Q: The target is regulatory protein GemA from Alphaproteobacteria, with this sequence: MAHTAAWHKANRAIRAACKERHIDEDQRKLIMEDVTGKTSSRDCTAQELESVLDSINGQTQQRHDFKPATKAYVRLIWALWNDLDSRGGVKFDDTRQGLVFFVNKFRSKDKQLADPRQLDWLTYKEATPIIEAIKNMIERLKKGKP

The starting minibinder is: SREEIARRNLRILAEILRPYERAGADGIEEVFRRGYDRISDLLNSGPFSERDYEQIRDRFLAVYPAYVKRRPEAFRRAAREGIALLERLAR

Predicted starting complex, target first:
Amino acid sequence: MAHTAAWHKANRAIRAACKERHIDEDQRKLIMEDVTGKTSSRDCTAQELESVLDSINGQTQQRHDFKPATKAYVRLIWALWNDLDSRGGVKFDDTRQGLVFFVNKFRSKDKQLADPRQLDWLTYKEATPIIEAIKNMIERLKKGKP
Amino acid sequence: SREEIARRNLRILAEILRPYERAGADGIEEVFRRGYDRISDLLNSGPFSERDYEQIRDRFLAVYPAYVKRRPEAFRRAAREGIALLERLAR
């Protein structure tokens, strides 16, 4: 029922940040629901409100530098690329960025990926020709062909 | 409902882009990096149709070249166009 001083400080900071960034109440509720699963600040802890404030200020709560790929066909692309690399088939110093460059050969100029994390944004249809191309490159190396 | 969840997430994506629309040359890198993981998580959560997913995803991809080339007006324009798409899909 009663809220702590920390809660009140965080709630005031949220209101100030929303005013500064021209975020209206409906937008704030959407952000709050995304971050906490709750639509009312009254149901949030002070810590949850601080997370909402970080989100409003354009900062993420997550400090994790790595997330594994979540889609099976993207995981397959990485596995095949790593297999190709182990056989000497990847000629880039940065193997991960090399895959992005390779994938971009299949994409139009206005839809280029910039970052290995964006491999998770491929659809299944887009991934299929990439998978087959890497498989073919591996098979050529197994047979000793250039 | 799935439609209501999708509409909610479209609105959140638009809110992530609003700071992008207002970013100056000195702030582009920070606002872009701060929003990236949230954009990725929302795209994967949906529930968007494959067609809507591709449209939304491709609009976010259009922001990145302007960011890399440090073209603030193009960055803000791409963000504005993305917001317009997201708001249209959320209706």

A: All structures and binding outcomes here come from computer prediction rather than measurement.

Q: The first step makes R8→I, E15→D and L61→F in the binder. R8 and E15 have no lasting target contact, while L61 rests against target L113 and W121. Would this make predicted binding worse or better?

A: Worse, so the starting sequence remains the working design. The variant has no reliable placement on the target. Phenylalanine may be too bulky for the leucine's space, but the other mutations could also be responsible.

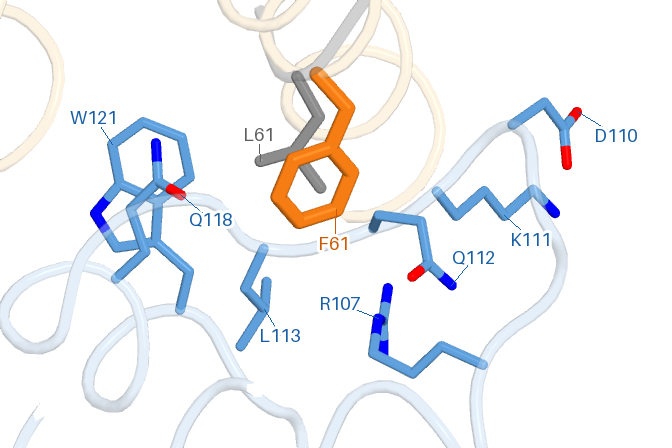
L61→F is overlaid on the earlier pose near target L113 and W121, with the old side chain gray, the new one orange and target residues blue. Here and below, any dashes link polar atoms that lie close in one sampled model; some don't hold up in repeat predictions, and the text doesn't count them.

Q: Binder D58 lies against target K111 and forms a salt bridge with it. Does D58→Q outperform the working design in predicted binding?

A: No, it underperforms, and its position on the target becomes uncertain. Glutamine is polar but neutral, so this lysine probably favors a negative partner.

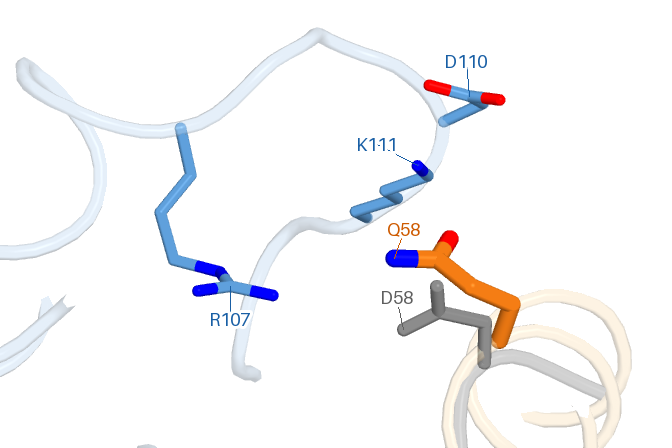
D58→Q is overlaid on the earlier pose near target R107, D110 and K111.

Q: Binder Y53 touches target W121 and T123, and hydrogen-bonds to target K71 and the W121 backbone. Does Y53→L raise predicted binding?

A: No, it is predicted to bind worse, with no dependable pose. Leucine lacks both the ring and the hydroxyl, which likely costs surface contact as well as hydrogen bonding.

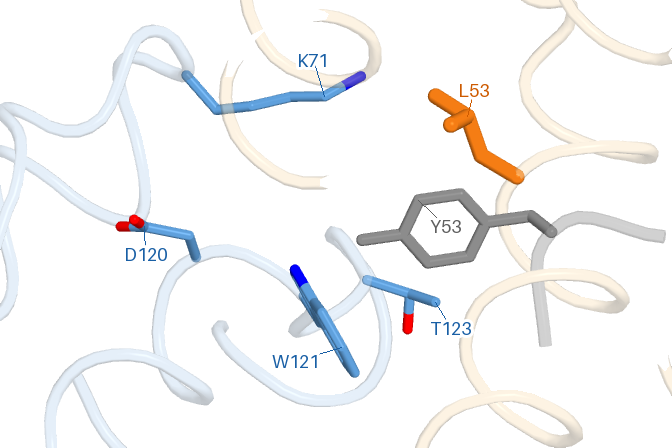
Y53→L is shown with target K71, D120, W121 and T123.

Q: Binder Y64, in helix 3, leans on target A114. With Y64→H, would you expect a stronger or weaker binder?

A: Much stronger in the prediction, and this becomes the working design. H64 keeps the A114 contact and hydrogen-bonds to target D115. The binder shifts, bringing its L61 against target K111 and breaking the salt bridge from its D41 to target K67. The smaller polar ring probably fits this loop more comfortably.

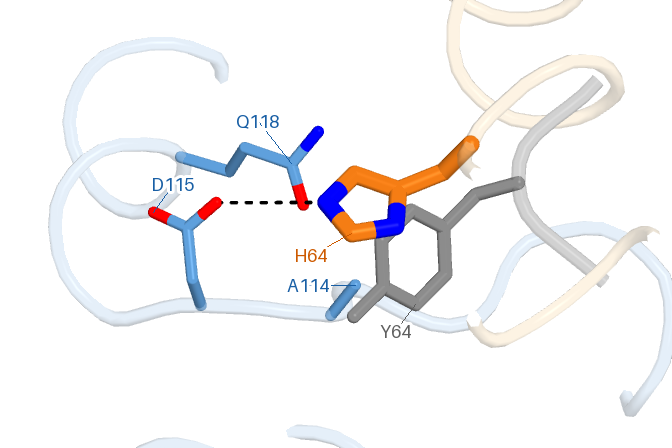
Y64→H is shown near target A114, D115 and Q118, with the old binder overlaid on the new pose.

Q: Binder Y53 still touches target W121 and T123 and hydrogen-bonds to the W121 backbone. Would Y53→I make modelled binding worse or better?

A: Far worse. I53 keeps only the T123 contact. The binder moves so that its E50 meets target T123 and Y124, while its H64 loses the bond to target D115. Together with the leucine result, this suggests that an aliphatic side chain cannot replace tyrosine's reach and hydroxyl.

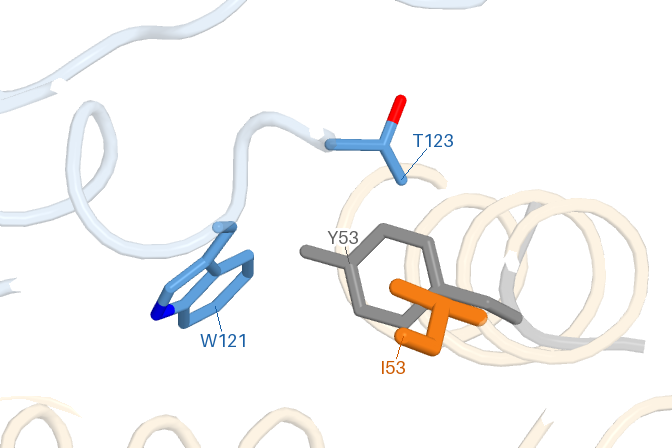
Y53→I is shown near target W121 and T123, with the old binder overlaid on the new pose.

Q: Binder R57 lies along target W121, hydrogen-bonds to its backbone and forms a salt bridge with target E126, though the similarly charged target R107 is close. Is R57→W predicted to outperform the working design?

A: No, it underperforms badly, and no credible pose emerges. Tryptophan removes the like charge, but it cannot form the salt bridge, and its rigid ring probably cannot follow arginine's path to the backbone.

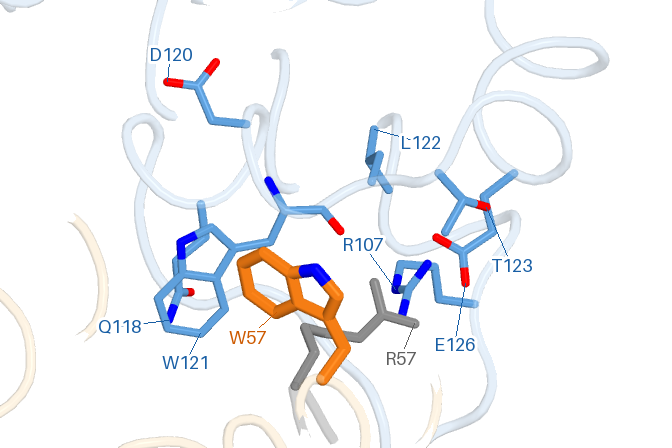
R57→W is overlaid on the earlier pose near target R107, W121 and E126.

Q: Binder D41, in helix 2, now has no persistent target contact. Does D41→G improve predicted binding?

A: Yes, predicted binding goes up, and G41 joins the working design. The pose shifts, but glycine makes no lasting contact either, so the contacts don't explain the gain.

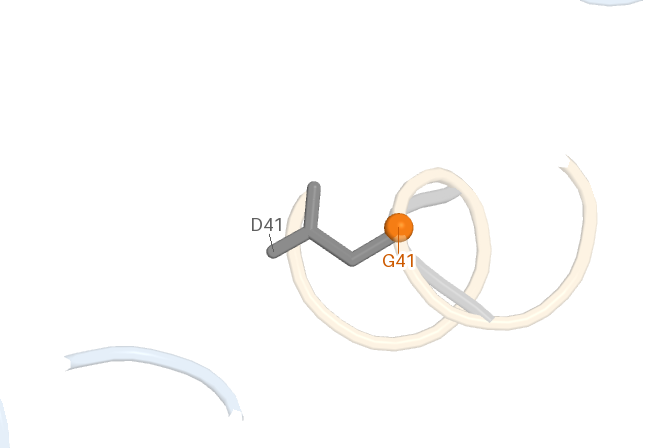
D41→G is shown with the old binder overlaid on the new pose and no target residue close enough to draw.

Q: Next come N44→Q, H64→Y and P65→V together. Binder N44 grazes target K71 and D120, H64 touches target A114 and bonds to D115, and P65 has no regular partner. Is the modelled binder stronger or weaker?

A: Neither; it is comparable, so the working design stands. Q44 brushes target P68, K71, D120 and W121, Y64 moves onto target W121, and V65 meets target Q112. Binder Y53 loses a hydrogen bond to target K71, and binder L61 leaves target K111. Gains and losses may be cancelling.

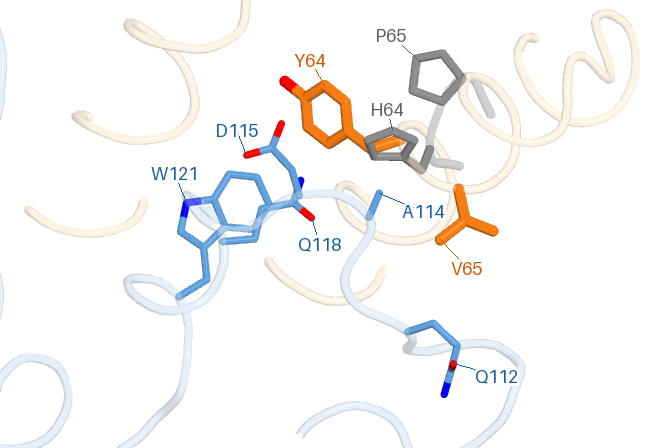
H64→Y and P65→V are shown with target Q112, A114, D115, Q118 and W121.

Q: Binder R34, in helix 2, makes no consistent contact with the target. Would R34→N make predicted binding worse or better?

A: Neither, and it is not kept. The pose moves, but N34 also finds no partner, which suggests that this position contributes little in this design.

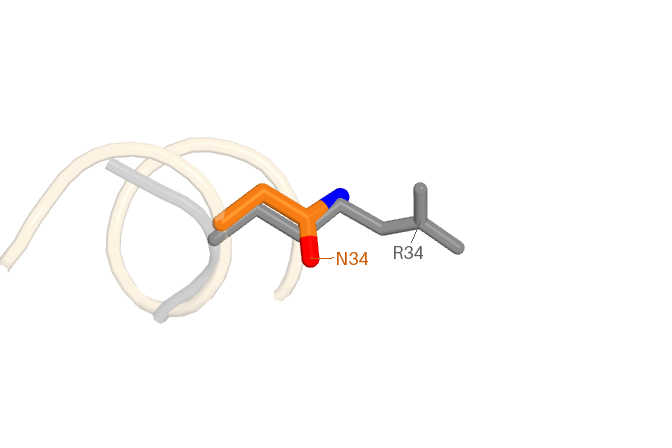
R34→N is shown with the old binder overlaid on the new pose and no target residue within drawing range.

Q: Binder P65 has no stable target contact. Does P65→V alone outperform the working design in the prediction?

A: No, it underperforms by a wide margin. V65 only skims target Q112. Binder H64 gains a hydrogen bond to target Q118, but binder Y36 loses its bonds to target W121 and the R117 backbone, and binder Y53 loses its bond to target K71. Replacing proline may reshape helix 3, unsettling those anchors in this setting.

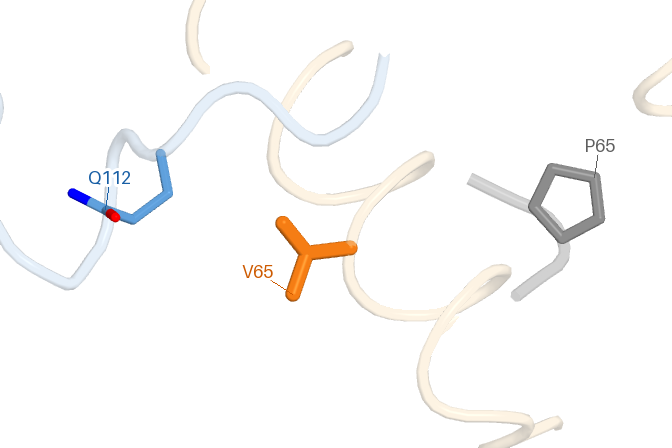
P65→V is shown near target Q112, with the old binder overlaid on the new pose.

Q: Now take Q55→R, H64→Y and P65→V. Binder Q55 and P65 have no steady partners, while H64 contacts target A114 and D115. Does predicted binding go up?

A: No, it falls sharply. R55 finds no partner, and V65 just grazes target Q112. Y64 touches target A114, D115 and Q118 and even hydrogen-bonds to D115, so that bond is apparently not enough. The cost may lie elsewhere: binder Y36 and Y53 lose their bonds to target W121 and K71 respectively, and binder L61 leaves target K111.

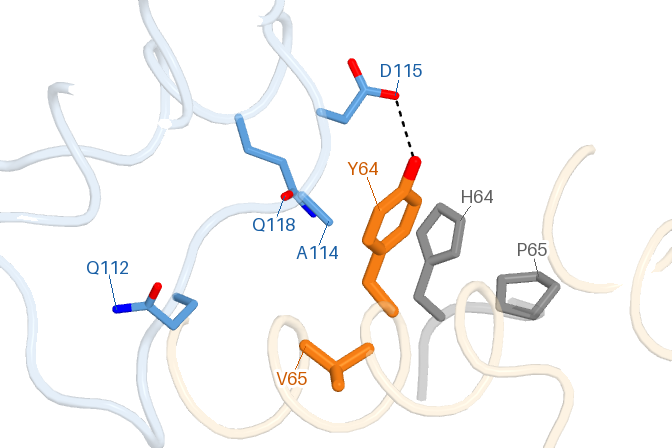
H64→Y and P65→V are shown near target Q112, A114, D115 and Q118, with the old binder overlaid on the new pose.

Q: Binder R33 brushes target R117, E50 brushes target T123 and K125, and L61 nestles among target K111, L113, Q118 and W121. With R33→G, E50→D and L61→I, would you expect a stronger or weaker binder?

A: Weaker, as modelled. G33 and D50 lose those light contacts, and I61 loses Q118. The hydrogen bonds from binder Y36 to target W121 and from binder H64 to target D115 also go. Isoleucine branches closer to the backbone and may fit less well, but its effect is not isolated.

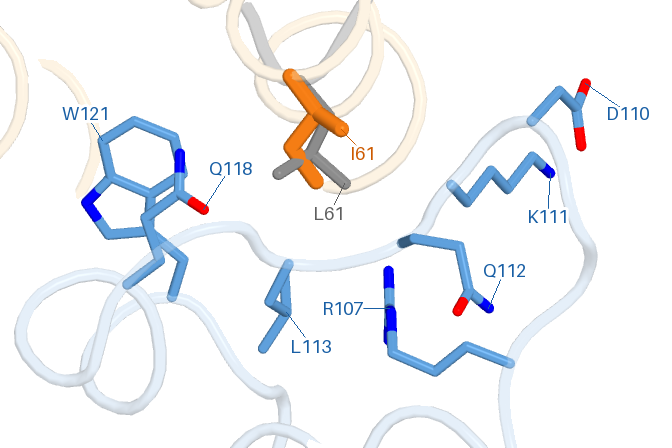
L61→I is shown near target K111, L113, Q118 and W121, with the old binder overlaid on the new pose.

Q: Binder H64 touches target A114 and hydrogen-bonds to target D115. Would H64→Y alone make predicted binding worse or better?

A: Far worse. Y64 keeps only A114, and binder Y36 gains contact with target Q118 but loses its hydrogen bond to target W121. This mirrors the earlier gain from histidine and suggests that the larger ring changes how the whole binder sits.

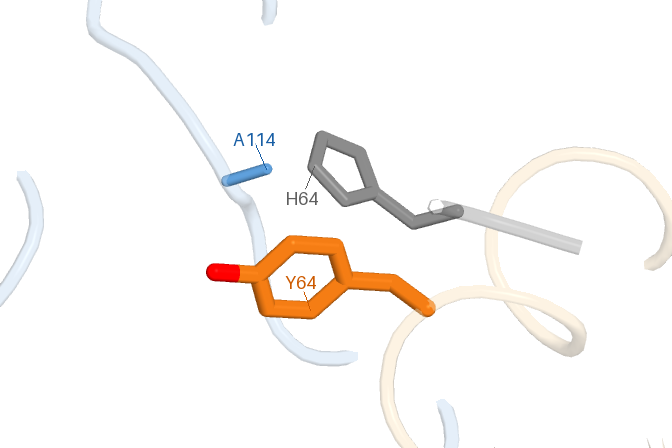
H64→Y is shown beside target A114, with the old binder overlaid on the new pose.

Q: Consider R34→V, Y36→N and E50→W. Binder R34 has no lasting partner, and E50 skims target T123 and K125. Y36 lies against target R117 and W121, hydrogen-bonding to W121 and to the backbone of R117 and Q118. Is this variant predicted to outperform the working design?

A: No, it underperforms heavily and has no trustworthy pose. Losing the well-connected Y36 is the likeliest cause, though the bulky W50 or the valine could contribute.

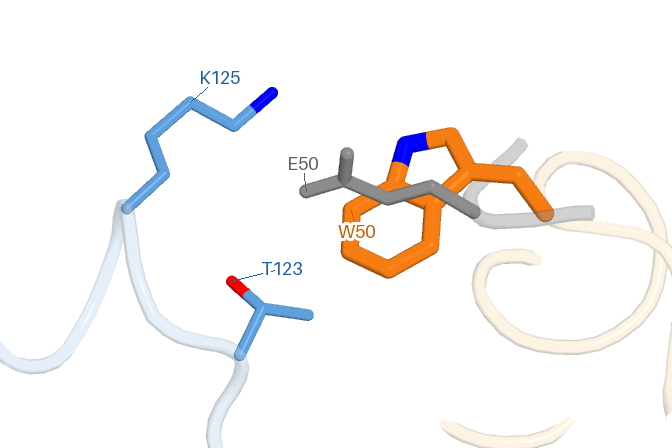
E50→W is overlaid on the earlier pose near target T123 and K125.

Q: Binder R34 still has no regular contact. Does R34→T raise predicted binding?

A: No, it stays about the same, and arginine remains. T34 finds no partner. Binder Y53 loses its bond to target K71 as the pose shifts, so that bond appears dispensable.

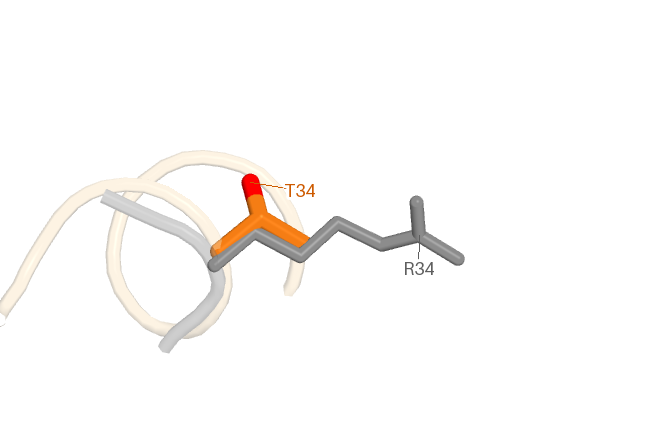
R34→T is shown with the old binder overlaid on the new pose and no target residue near enough to draw.

Q: Binder E54 rests on target T123, close to the similarly charged target E126. With E54→Y, is the predicted binder stronger or weaker?

A: Much weaker, with no convincing placement. Removing the like charge might seem helpful, but the ring may crowd this loop, and it gives up any attraction to nearby target K125.

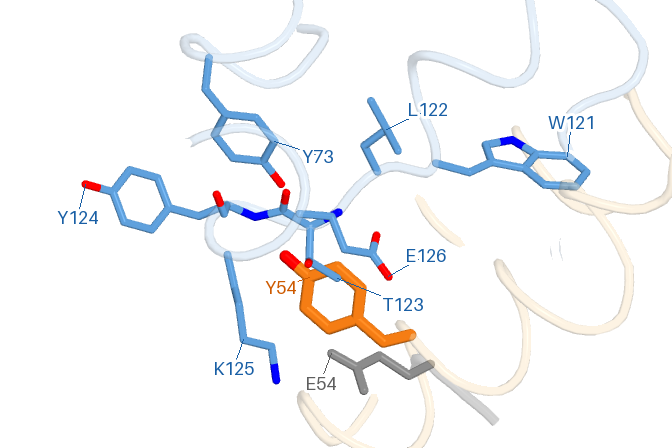
E54→Y is overlaid on the earlier pose near target T123, K125 and E126.

Q: Binder N44 grazes target K71 and D120, P65 has no steady partner, and Y67 grazes target Q112 and A114. Would N44→Q, P65→V and Y67→A together make predicted binding worse or better?

A: Better, and all three enter the working design. Q44 rests on target P68, V65 settles against target Q112 and A114, and A67 makes no lasting contact. Binder H64 switches its hydrogen bond from target D115 to Q118, and binder Y53 loses its bond to target K71. Since P65→V hurt alone, its companions probably matter: glutamine reaches farther, and alanine may free room near the loop. Neither is tested separately.

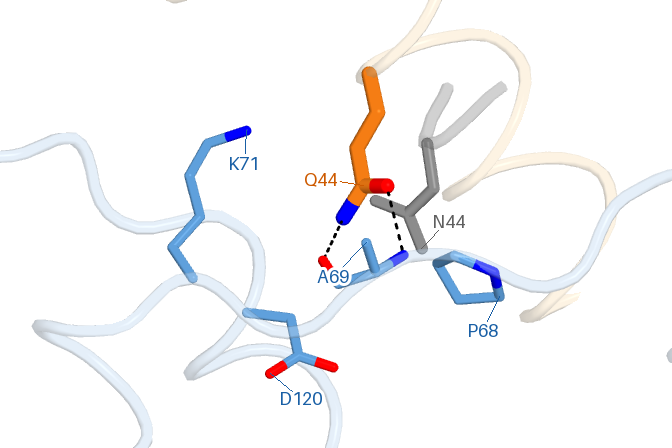
N44→Q is shown with target P68, A69, K71 and D120.

Q: Now take F32→Y, Y36→H and E54→D. Binder F32 has no stable partner. Y36 touches target R117, Q118 and W121, bonding to W121 and the R117 backbone. E54 touches target T123 and forms a salt bridge with K125, near E126. Does this variant outperform the working design in predicted binding?

A: No, it underperforms. Y32 gains a hydrogen bond to target D115, but H36 keeps only its contact with R117 and W121, without hydrogen bonds. D54 loses T123 and the salt bridge while staying near E126. Both shortened side chains probably lack the reach, though their effects cannot be separated.

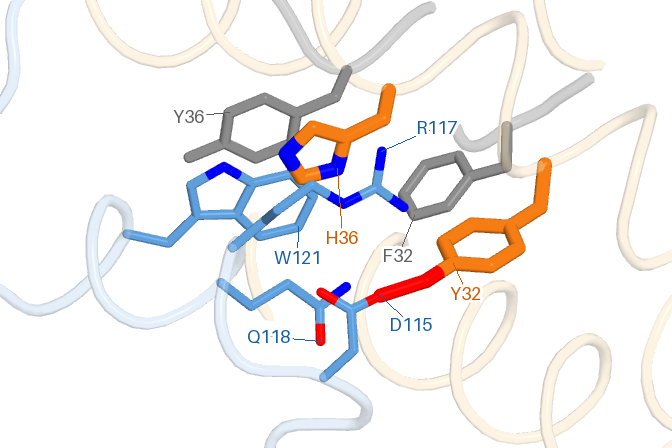
Y36→H and F32→Y are shown near target D115, R117, Q118 and W121, with the old binder overlaid on the new pose.

Q: Which design is best overall?

A: The one carrying D41→G, N44→Q, Y64→H, P65→V and Y67→A. It is predicted to bind far better than the start, with a confidently modelled interface. Its sequence is: SREEIARRNLRILAEILRPYERAGADGIEEVFRRGYDRISGLLQSGPFSERDYEQIRDRFLAVHVAAVKRRPEAFRRAAREGIALLERLAR

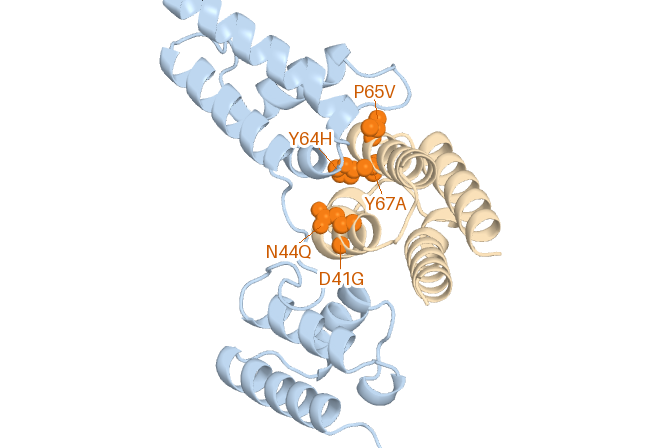
The whole final complex shows the target in pale blue, the binder in pale orange and the side chains that differ from the start as orange spheres.

Q: What does this target want from a binder?

A: The predictions favor a snug enclosure for target W121, built from binder Y36, I39, S40, L43, R57, F60 and L61. They favor tyrosine at binder 36 and 53 and arginine at 57, long side chains that combine surface contact with hydrogen bonds to the target backbone.

Around that core, they favor matched charges: binder R57 with target E126, D58 with target R107 near K111, and E54 with target K125. Binder R34 also pairs with target D34 in the final model, though it was replaceable earlier. Near target A114 and Q118, a compact polar histidine suits position 64. Glycine is favored at 41 for unclear reasons, and V65 helps only as part of a package with Q44 and A67.

The predictions discourage aliphatic replacements at 53, bulky rings at 54 or 57, neutralizing 58, and restoring tyrosine at 64 alone. Shortening 36 or replacing leucine at 61 also looks risky, although those mutations only appear in combinations.